Researcher: The target is a bacterial DUF7689 domain-containing protein: MESLVEVFGGLDYEPCGNNGLESGFEKIALYERDGRFEHAALQTSTGRWRSKMGEGPVIEHPSPESLADGMYGNPTILMRRRRG

The starting binder is an antibody Fv, with heavy chain (HC) and light chain (LC) each numbered sequentially: VH: DVQLQESGPSLVKPSQTLSLTCSVTGDSVSNTEWSWIRKFPGNRLEYMGYVFNEENKFYNPSLKSRISITRDTSKNQYYLDLNSVTTEDTATYYCANDNGEYWGQGTLVTVSA VL: DIVLTQSPATLSVTPGNSVSLSCRASQSVYLFLHWYQQKSHESPRLLIKARKKLASGIPSRFSGSGSGTDFTLSINSVETEDFGMYFCQQVILNNRTFGGGTKLEIK

This is the structural model for those sequences.
Amino acid sequence: MESLVEVFGGLDYEPCGNNGLESGFEKIALYERDGRFEHAALQTSTGRWRSKMGEGPVIEHPSPESLADGMYGNPTILMRRRRG
Amino acid sequence: DVQLQESGPSLVKPSQTLSLTCSVTGDSVSNTEWSWIRKFPGNRLEYMGYVFNEENKFYNPSLKSRISITRDTSKNQYYLDLNSVTTEDTATYYCANDNGEYWGQGTLVTVSA
Amino acid sequence: DIVLTQSPATLSVTPGNSVSLSCRASQSVYLFLHWYQQKSHESPRLLIKARKKLASGIPSRFSGSGSGTDFTLSINSVETEDFGMYFCQQVILNNRTFGGGTKLEIK
């Protein structure tokens, strides 16, 4: 998890406290299980979230929490950056 | 370009509700989360909470059900209500934006009989 | 909740010398730590965001380092305008707690 947070920090992502759609920002949610990174969800322009389900389809879901306690564990880290 | 300014009473009696307004210019209160922070005598800072919208808020558990933070997007303002105040609520109150880049000037509120 | 412990409580320095201020977290906050300066009768001023990113308008003599639980604010060649209070804040949790502060004063 730590090294992935560092990678996104190097891509101008900053800490973020809520999963709401903020004008001019793009957001990611990082999922962990037992302290290990499992998955990243990307916020779309509508405020919904997009996840790649392993080798399965990309799905769109209403919040990071809608996939919580599933195959990817829990969304514990939220980051944002300015678009463009 | 973003400016925040606190307004409200400087003196409140014990058991009353402390109500403060933060007026925001240069950004919209609907765009991001907005915070309240207070500084006690002796230079201790306490994070009080934030509002993003009605479903997305946070309140410091130490303030429990005494605190409410609300917004009015038409006036571009957000508000602090702190119920049942005591002299221990005497502090300088600040409004601030989401990442702490912009702060109001602070308003001293004294709770005294 | 996450407790931030700042040390020392007071740091005396002669202008021109360099100093380091410590902030230790009770649990990992990754890189999600901010540093603020507050002078008498002023609002807090953001110095460093996300452990090491200089805020707009902050002189390059300020720098931040660390990760996880152990963070440092460094001031290279302290100037007279740098005296005042310094606070760290964690932003990993919604309860975005502050440290108790370090007072930087003239020796």
């Amino acid at each position: 998890m730590e090294s992935l947070v560092e990678v996104f920090g190097g891509l101008d992502y900053e800490p973020c406290g809520n999963n709401g759609l903020e004008s001019g920002f793009e957001k990611i949610a990082l999922y962990e299980r037992d302290g290990r990174f499992e998955h990243a969800a990307l916020q779309t322009s509508t405020g919904r979230w997009r996840s790649k389900m392993g080798e399965g389809p990309v799905i769109e879901h209403p919040s990071p929490e809608s996939l919580a306690d599933g195959m990817y564990g829990n969304p514990t880290i939220l980051m944002r950056r300015r678009r463009g | 370009d973003v400016q925040l300014q606190e307004s409200g009473p400087s003196l409140v009696k014990p058991s009353q509700t402390l109500s403060l307004t933060c007026s925001v210019t240069g950004d919209s209160v609907s765009n991001t989360e907005w915070s309240w922070i207070r500084k006690f005598p002796g230079n201790r800072l306490e994070y009080m909470g934030y509002v993003f919208n009605e479903e997305n808020k946070f309140y410091n558990p130490s303030l429990k059900s005494r605190i409410s933070i609300t917004r009015d997007t038409s006036k571009n303002q957000y508000y602090l209500d702190l119920n049942s105040v005591t002299t221990e609520d005497t502090a300088t109150y600040y409004c601030a934006n989401d990442n702490g880049e912009y702060w109001g000037q602070g308003t001293l509120v004294t709770v005294s009989a | 909740d996450i407790v931030l412990t700042q040390s020392p409580a007071t740091l005396s320095v002669t202008p021109g010398n360099s100093v380091s201020l410590s902030c230790r977290a009770s649990q990992s906050v990754y890189l999600f730590l901010h540093w603020y300066q507050q002078k008498s009768h002023e609002s807090p001023r953001l110095l460093i965001k996300a452990r090491k990113k200089l805020a707009s308008g902050i002189p390059s003599r300020f720098s931040g380092s660390g990760s996880g639980t152990d963070f440092t604010l460094s001031i290279n060649s302290v100037e007279t305008e740098d005296f005042g209070m310094y606070f760290c804040q964690q932003v990993i949790l919604n309860n975005r707690t502050f440290g108790g502060g370090t007072k930087l004063e003239i020796k």

How does it sit?

Modeller: All structures and binding effects here are computed, not measured. LC Y30, L31 and F32 cover a nonpolar patch formed by target V5, P15, I77 and M79. The HC meets the target loop from G17 to E22, and HC D98 forms a salt bridge with target R80.

Researcher: The first trial is LC Y30H. This CDR-L1 tyrosine rests against target M1, E2, V5 and I77.

Modeller: The mutant is predicted to bind more weakly. Its placement is uncertain, but the smaller, more polar ring may cover that surface less well.

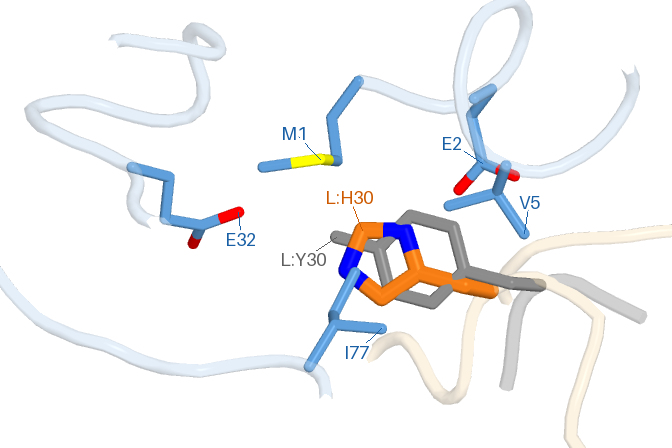
LC Y30H near target M1, E2, V5 and I77, with the old side chain gray, the new one orange and the target blue. Throughout, dashed lines are the polar contacts of just the one model drawn; the text goes by what most predictions agree on, which may be fewer bonds.

Researcher: What about HC N31D, in CDR-H1? The asparagine grazes target L21, E22 and S23.

Modeller: Predicted affinity increases, making this the best design so far. The aspartate stays peripheral, while HC E33 and Y50 rearrange their hydrogen bonds around target N18. These contacts don't clearly explain the gain.

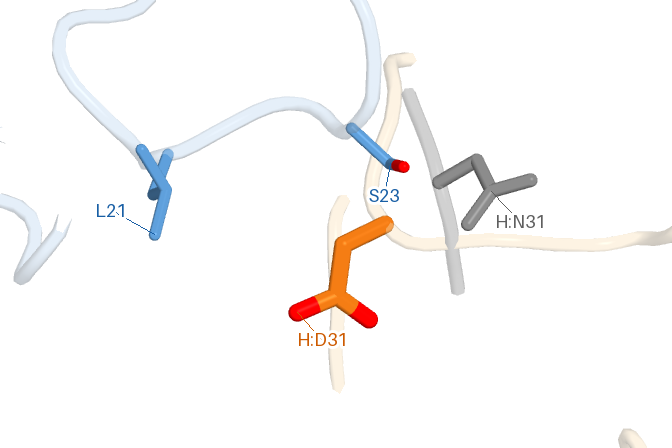
HC N31D beside target L21 and S23.

Researcher: Next is HC D31S + LC Y30T + LC L31F + LC F32M. HC D31 is peripheral, but the LC residues cover the nonpolar patch, and LC Y30 now hydrogen-bonds to target E32.

Modeller: This is expected to be a much weaker binder. No reliable pose emerges. Losing the aromatic rings at LC 30 and 32 could be responsible, though the mutations can't be separated.

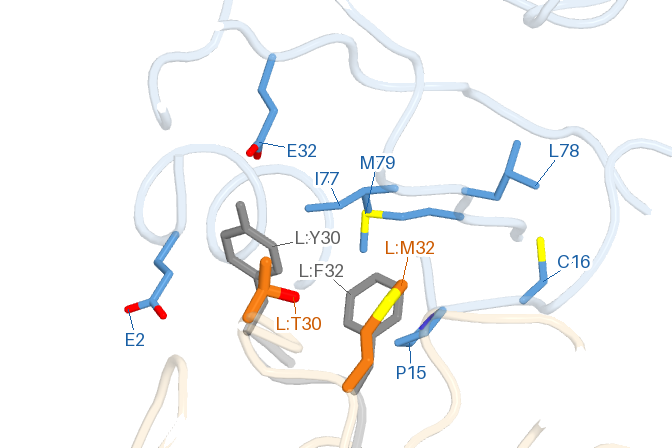
LC Y30T and F32M with target E2, P15, E32, I77 and M79.

Researcher: And HC E33T? The CDR-H1 glutamate lies against target N18 and hydrogen-bonds to its backbone.

Modeller: The predicted effect is strongly negative. Threonine bonds to target N18, but HC Y50 loses its own bond there, and LC L31 and A50 come off target P15. The branched side chain may disturb how the whole Fv sits.

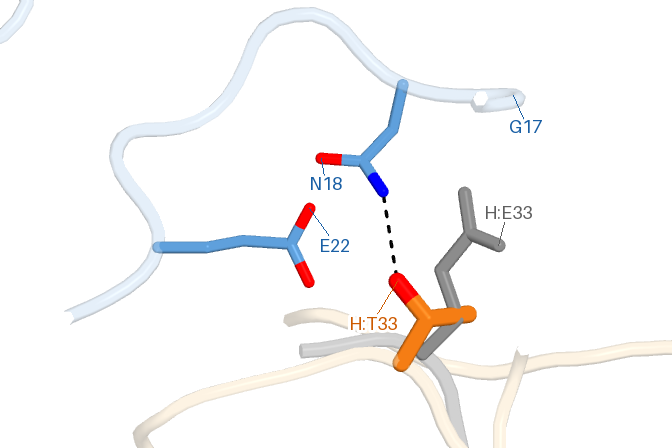
HC E33T near target G17, N18 and E22.

Researcher: Take HC Y50V + HC F52I + LC L31S + LC V91L. Both CDR-H2 rings touch target N18, and both LC residues touch target P15.

Modeller: Together they are predicted to destabilize the complex greatly. The model cannot settle on a pose. Smaller side chains at HC 50, HC 52 and LC 31 plausibly leave gaps across both halves of the interface.

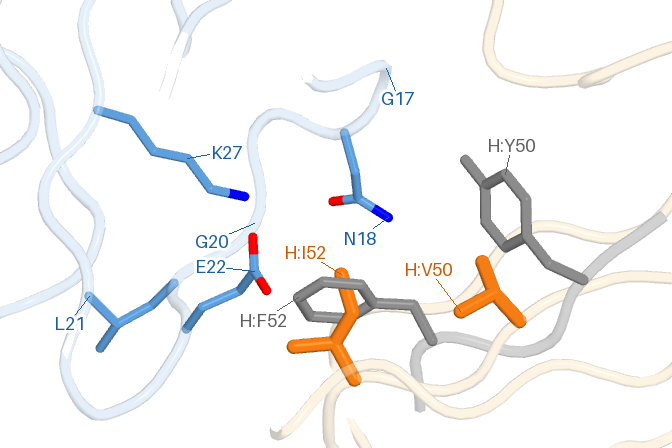
HC Y50V and F52I along target residues G17, N18, G20 and E22.

Researcher: What does HC N99D do? This CDR-H3 asparagine just reaches target R80.

Modeller: Predicted affinity is essentially unchanged, and the mutation is not kept. Despite their opposite charges, aspartate and arginine remain only marginally in contact.

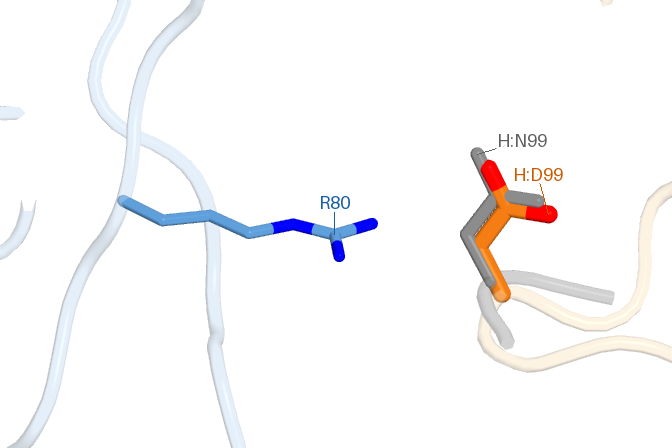
HC N99D beside target R80.

Researcher: Now HC F52S + LC I92V. The phenylalanine lies over target N18, G20 and E22, and the CDR-L3 isoleucine brushes target T76 and I77.

Modeller: The pair is predicted to bind far more weakly, with no dependable pose. I suspect the lost ring, since glycine leaves backbone exposed for a flat side chain to cover, but neither mutation is isolated.

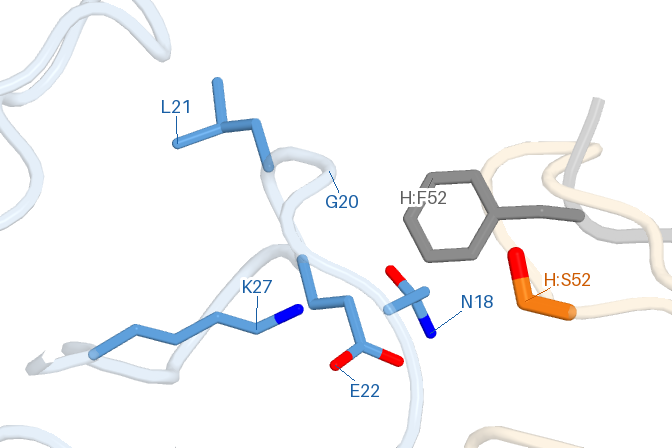
HC F52S near target N18, G20 and E22.

Researcher: How about LC Y30E + LC K52L? The tyrosine touches target M1, E2, E32 and I77, while the CDR-L2 lysine has no lasting contact.

Modeller: Predicted affinity decreases sharply. The glutamate still touches target I77 but sits near target E2 and E32, so charge repulsion is a likely cause. The leucine makes no lasting contact either.

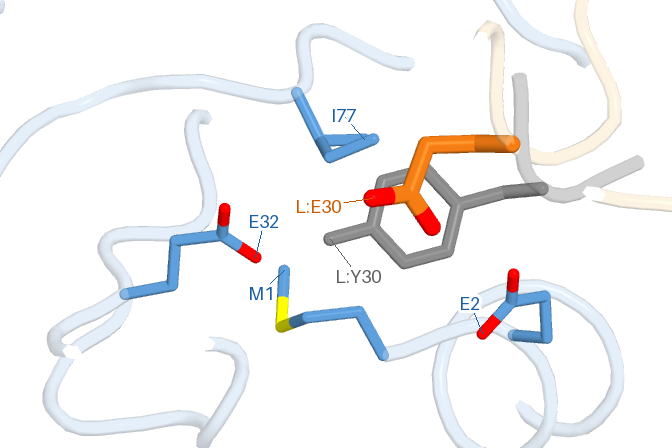
LC Y30E among target M1, E2, E32 and I77.

Researcher: Consider HC D98I + LC N94D. The CDR-H3 aspartate pairs with target R80, close to the like charge of target E22. The CDR-L3 asparagine skims target G17.

Modeller: A much weaker binder is expected, and its pose is unresolved. Isoleucine can form neither a salt bridge nor side-chain hydrogen bonds, which probably suits this polar spot poorly. The new LC charge may also contribute.

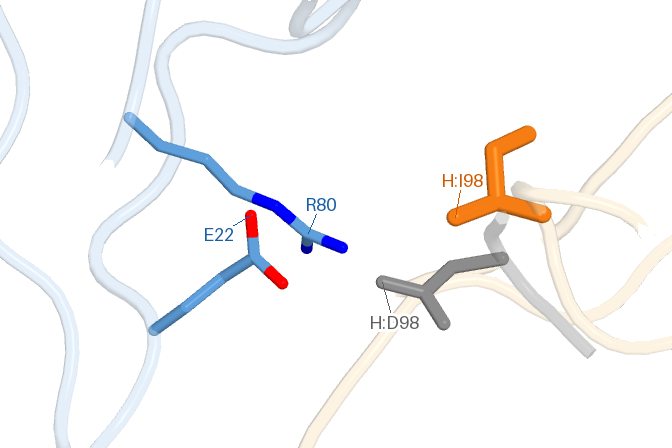
HC D98I near target E22 and R80, with the variant overlaid on the earlier design's pose.

Researcher: And HC T32H + HC D98K? The CDR-H1 threonine hydrogen-bonds to target E22, and the aspartate again starts between target E22 and R80.

Modeller: The predicted effect is large and negative. The binder shifts, and HC E33 and Y50 lose their bonds to target N18. Histidine only grazes target R82, and lysine finds no steady partner. Repulsion from target R80 and loss of the threonine's bond could both matter.

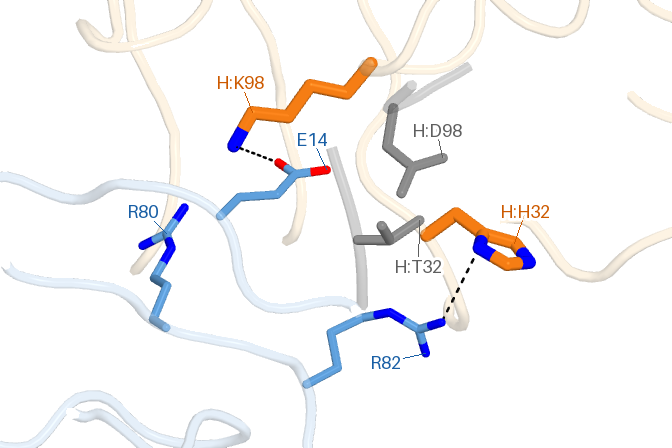
HC T32H and D98K with target E14, R80 and R82, the old binder overlaid on the new pose.

Researcher: Next comes HC E33A + HC N99D + LC L31F + LC R96W. HC E33 bonds to target N18, and HC N99 is at the fringe of target R80. LC L31 touches target V5, E6 and P15, and LC R96 grazes target G17 and N18.

Modeller: This combination is predicted to bind more tightly and becomes the best design so far. Alanine fits against target N18, and the aspartate now forms a salt bridge with target R80. Phenylalanine contacts target V5, G9 and M79, and tryptophan lies on target G17. Broad rings may suit these glycine-bearing surfaces, but no single mutation earns the credit, and HC N99D alone was neutral.

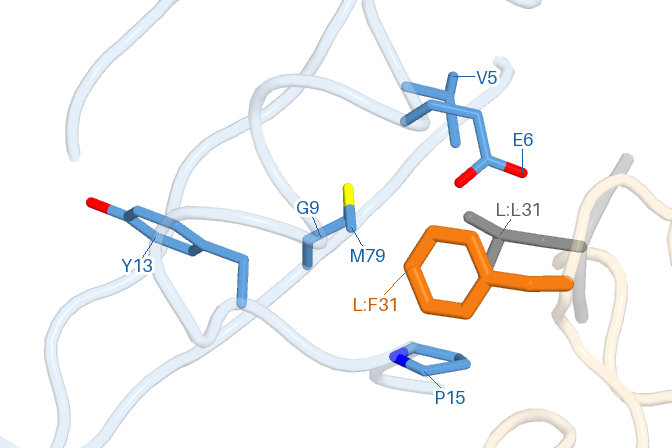
LC L31F with target V5, E6, G9, P15 and M79.

Researcher: What of LC F32A + LC L93I? The phenylalanine spans target V5, P15, I77 and M79, and the CDR-L3 leucine touches target G17 and L78.

Modeller: They are predicted to destabilize the complex substantially. Alanine keeps only target P15, which LC V91 no longer reaches, while isoleucine meets target T76 and L78. Uncovering the nonpolar patch is the likelier cause.

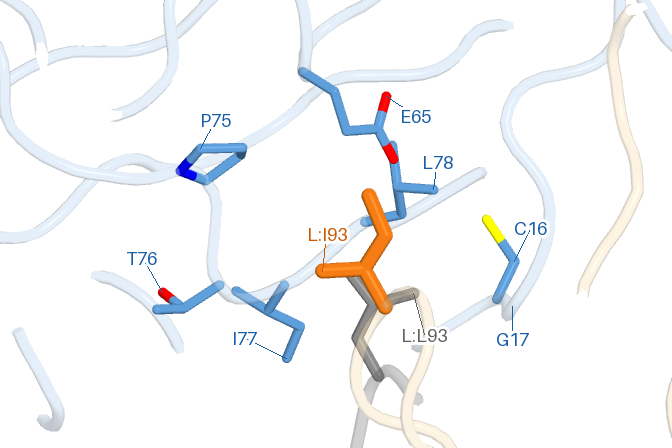
LC L93I near target G17, T76, I77 and L78.

Researcher: Then HC D31T + HC N56S + LC F32Y + LC L93F? HC D31 is at the edge, and HC N56 hydrogen-bonds to target N19. LC F32 covers the patch, and LC L93 touches target G17 and L78.

Modeller: Predicted affinity stays about level, so none is carried forward. Serine bonds to target N19 and G20. The new phenylalanine lies along target E65, P75, T76 and L78, with a backbone bond to T76. Tyrosine, however, misses target V5 and M79, so gains and losses may cancel.

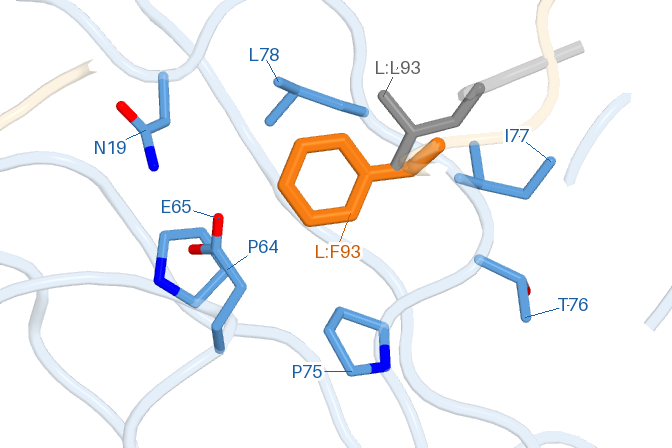
LC L93F with target E65, P75, T76 and L78.

Researcher: What happens with HC D98N + LC N94H? The aspartate now hydrogen-bonds to target N18, and the asparagine has no regular partner.

Modeller: The pair is predicted to stabilize the complex, giving a new best design so far. HC N98 keeps the bond to target N18 and adds contact with target G17, whose backbone bonds to LC H94. With HC D99 pairing with target R80, a neutral polar residue may be enough at HC 98, though either mutation could drive the gain.

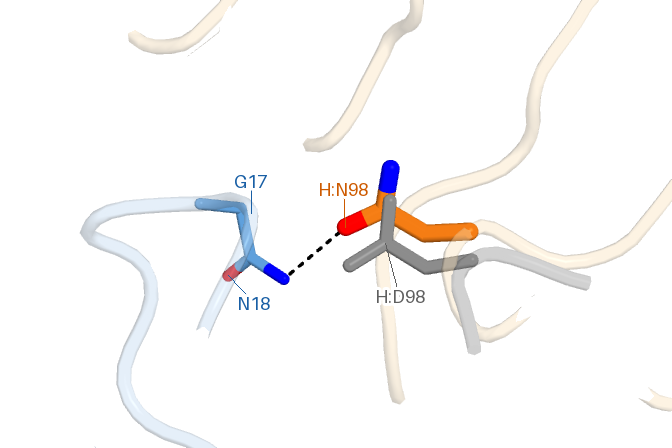
HC D98N beside target G17 and N18.

Researcher: How does LC Y30H fare in this background? The tyrosine again contacts target M1, E2, V5 and I77.

Modeller: The predicted effect is neutral, and tyrosine stays. Histidine hydrogen-bonds to target E2 and touches V5, while losing M1 and I77. The remodelled interface may tolerate a swap that the starting one did not.

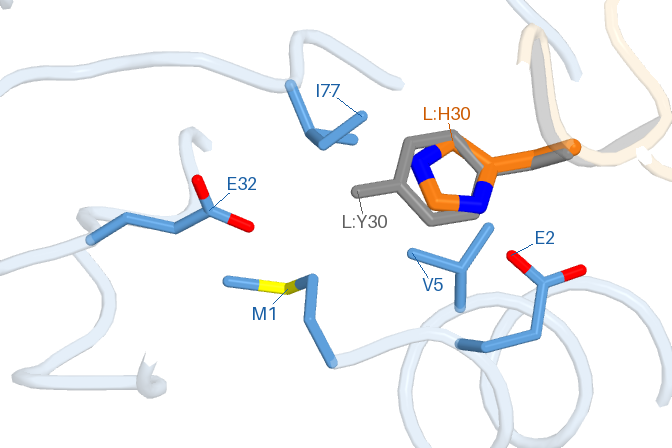
LC Y30H with target M1, E2, V5, E32 and I77.

Researcher: And LC V29I? That CDR-L1 valine makes no sustained target contact.

Modeller: Predicted binding hardly moves, and valine is retained. Isoleucine doesn't engage the target either, which probably explains the indifference.

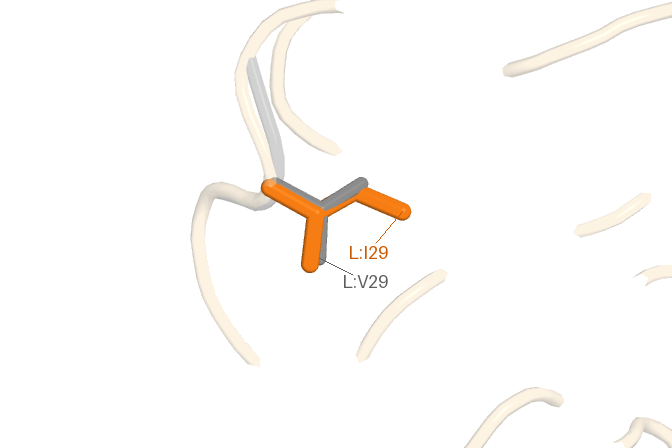
LC V29I, with no target residue close enough to draw.

Researcher: Which design comes out best overall?

Modeller: The one carrying HC N31D + HC E33A + HC D98N + HC N99D + LC L31F + LC N94H + LC R96W. It is expected to be a far stronger binder than the start, and its interface is modelled with confidence: VH: DVQLQESGPSLVKPSQTLSLTCSVTGDSVSDTAWSWIRKFPGNRLEYMGYVFNEENKFYNPSLKSRISITRDTSKNQYYLDLNSVTTEDTATYYCANNDGEYWGQGTLVTVSA VL: DIVLTQSPATLSVTPGNSVSLSCRASQSVYFFLHWYQQKSHESPRLLIKARKKLASGIPSRFSGSGSGTDFTLSINSVETEDFGMYFCQQVILHNWTFGGGTKLEIK

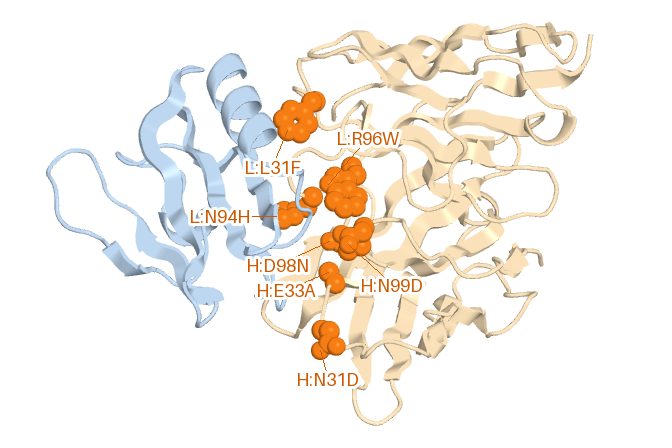
The final complex, with the target pale blue, the binder pale orange and side chains that differ from the start as orange spheres.

Researcher: So what does this target want from a binder?

Modeller: The predictions favor aromatic rings at LC 30, 31 and 32 over target V5, P15, I77 and M79. Along the target loop from G17 to E22, they favor rings at HC 50, HC 52 and LC 96, with alanine at HC 33. Hydrogen bonds come from HC T32 to target E22, HC N98 to target N18 and LC H94 to target G17. Salt bridges join HC D99 to target R80 and LC R51 to target E6.

The predictions argue against threonine at HC 33. They also disfavor shrinking the rings at HC 52 or LC 32, placing an acid at LC 30, and putting isoleucine or lysine at HC 98, although those warnings rest on combined mutations.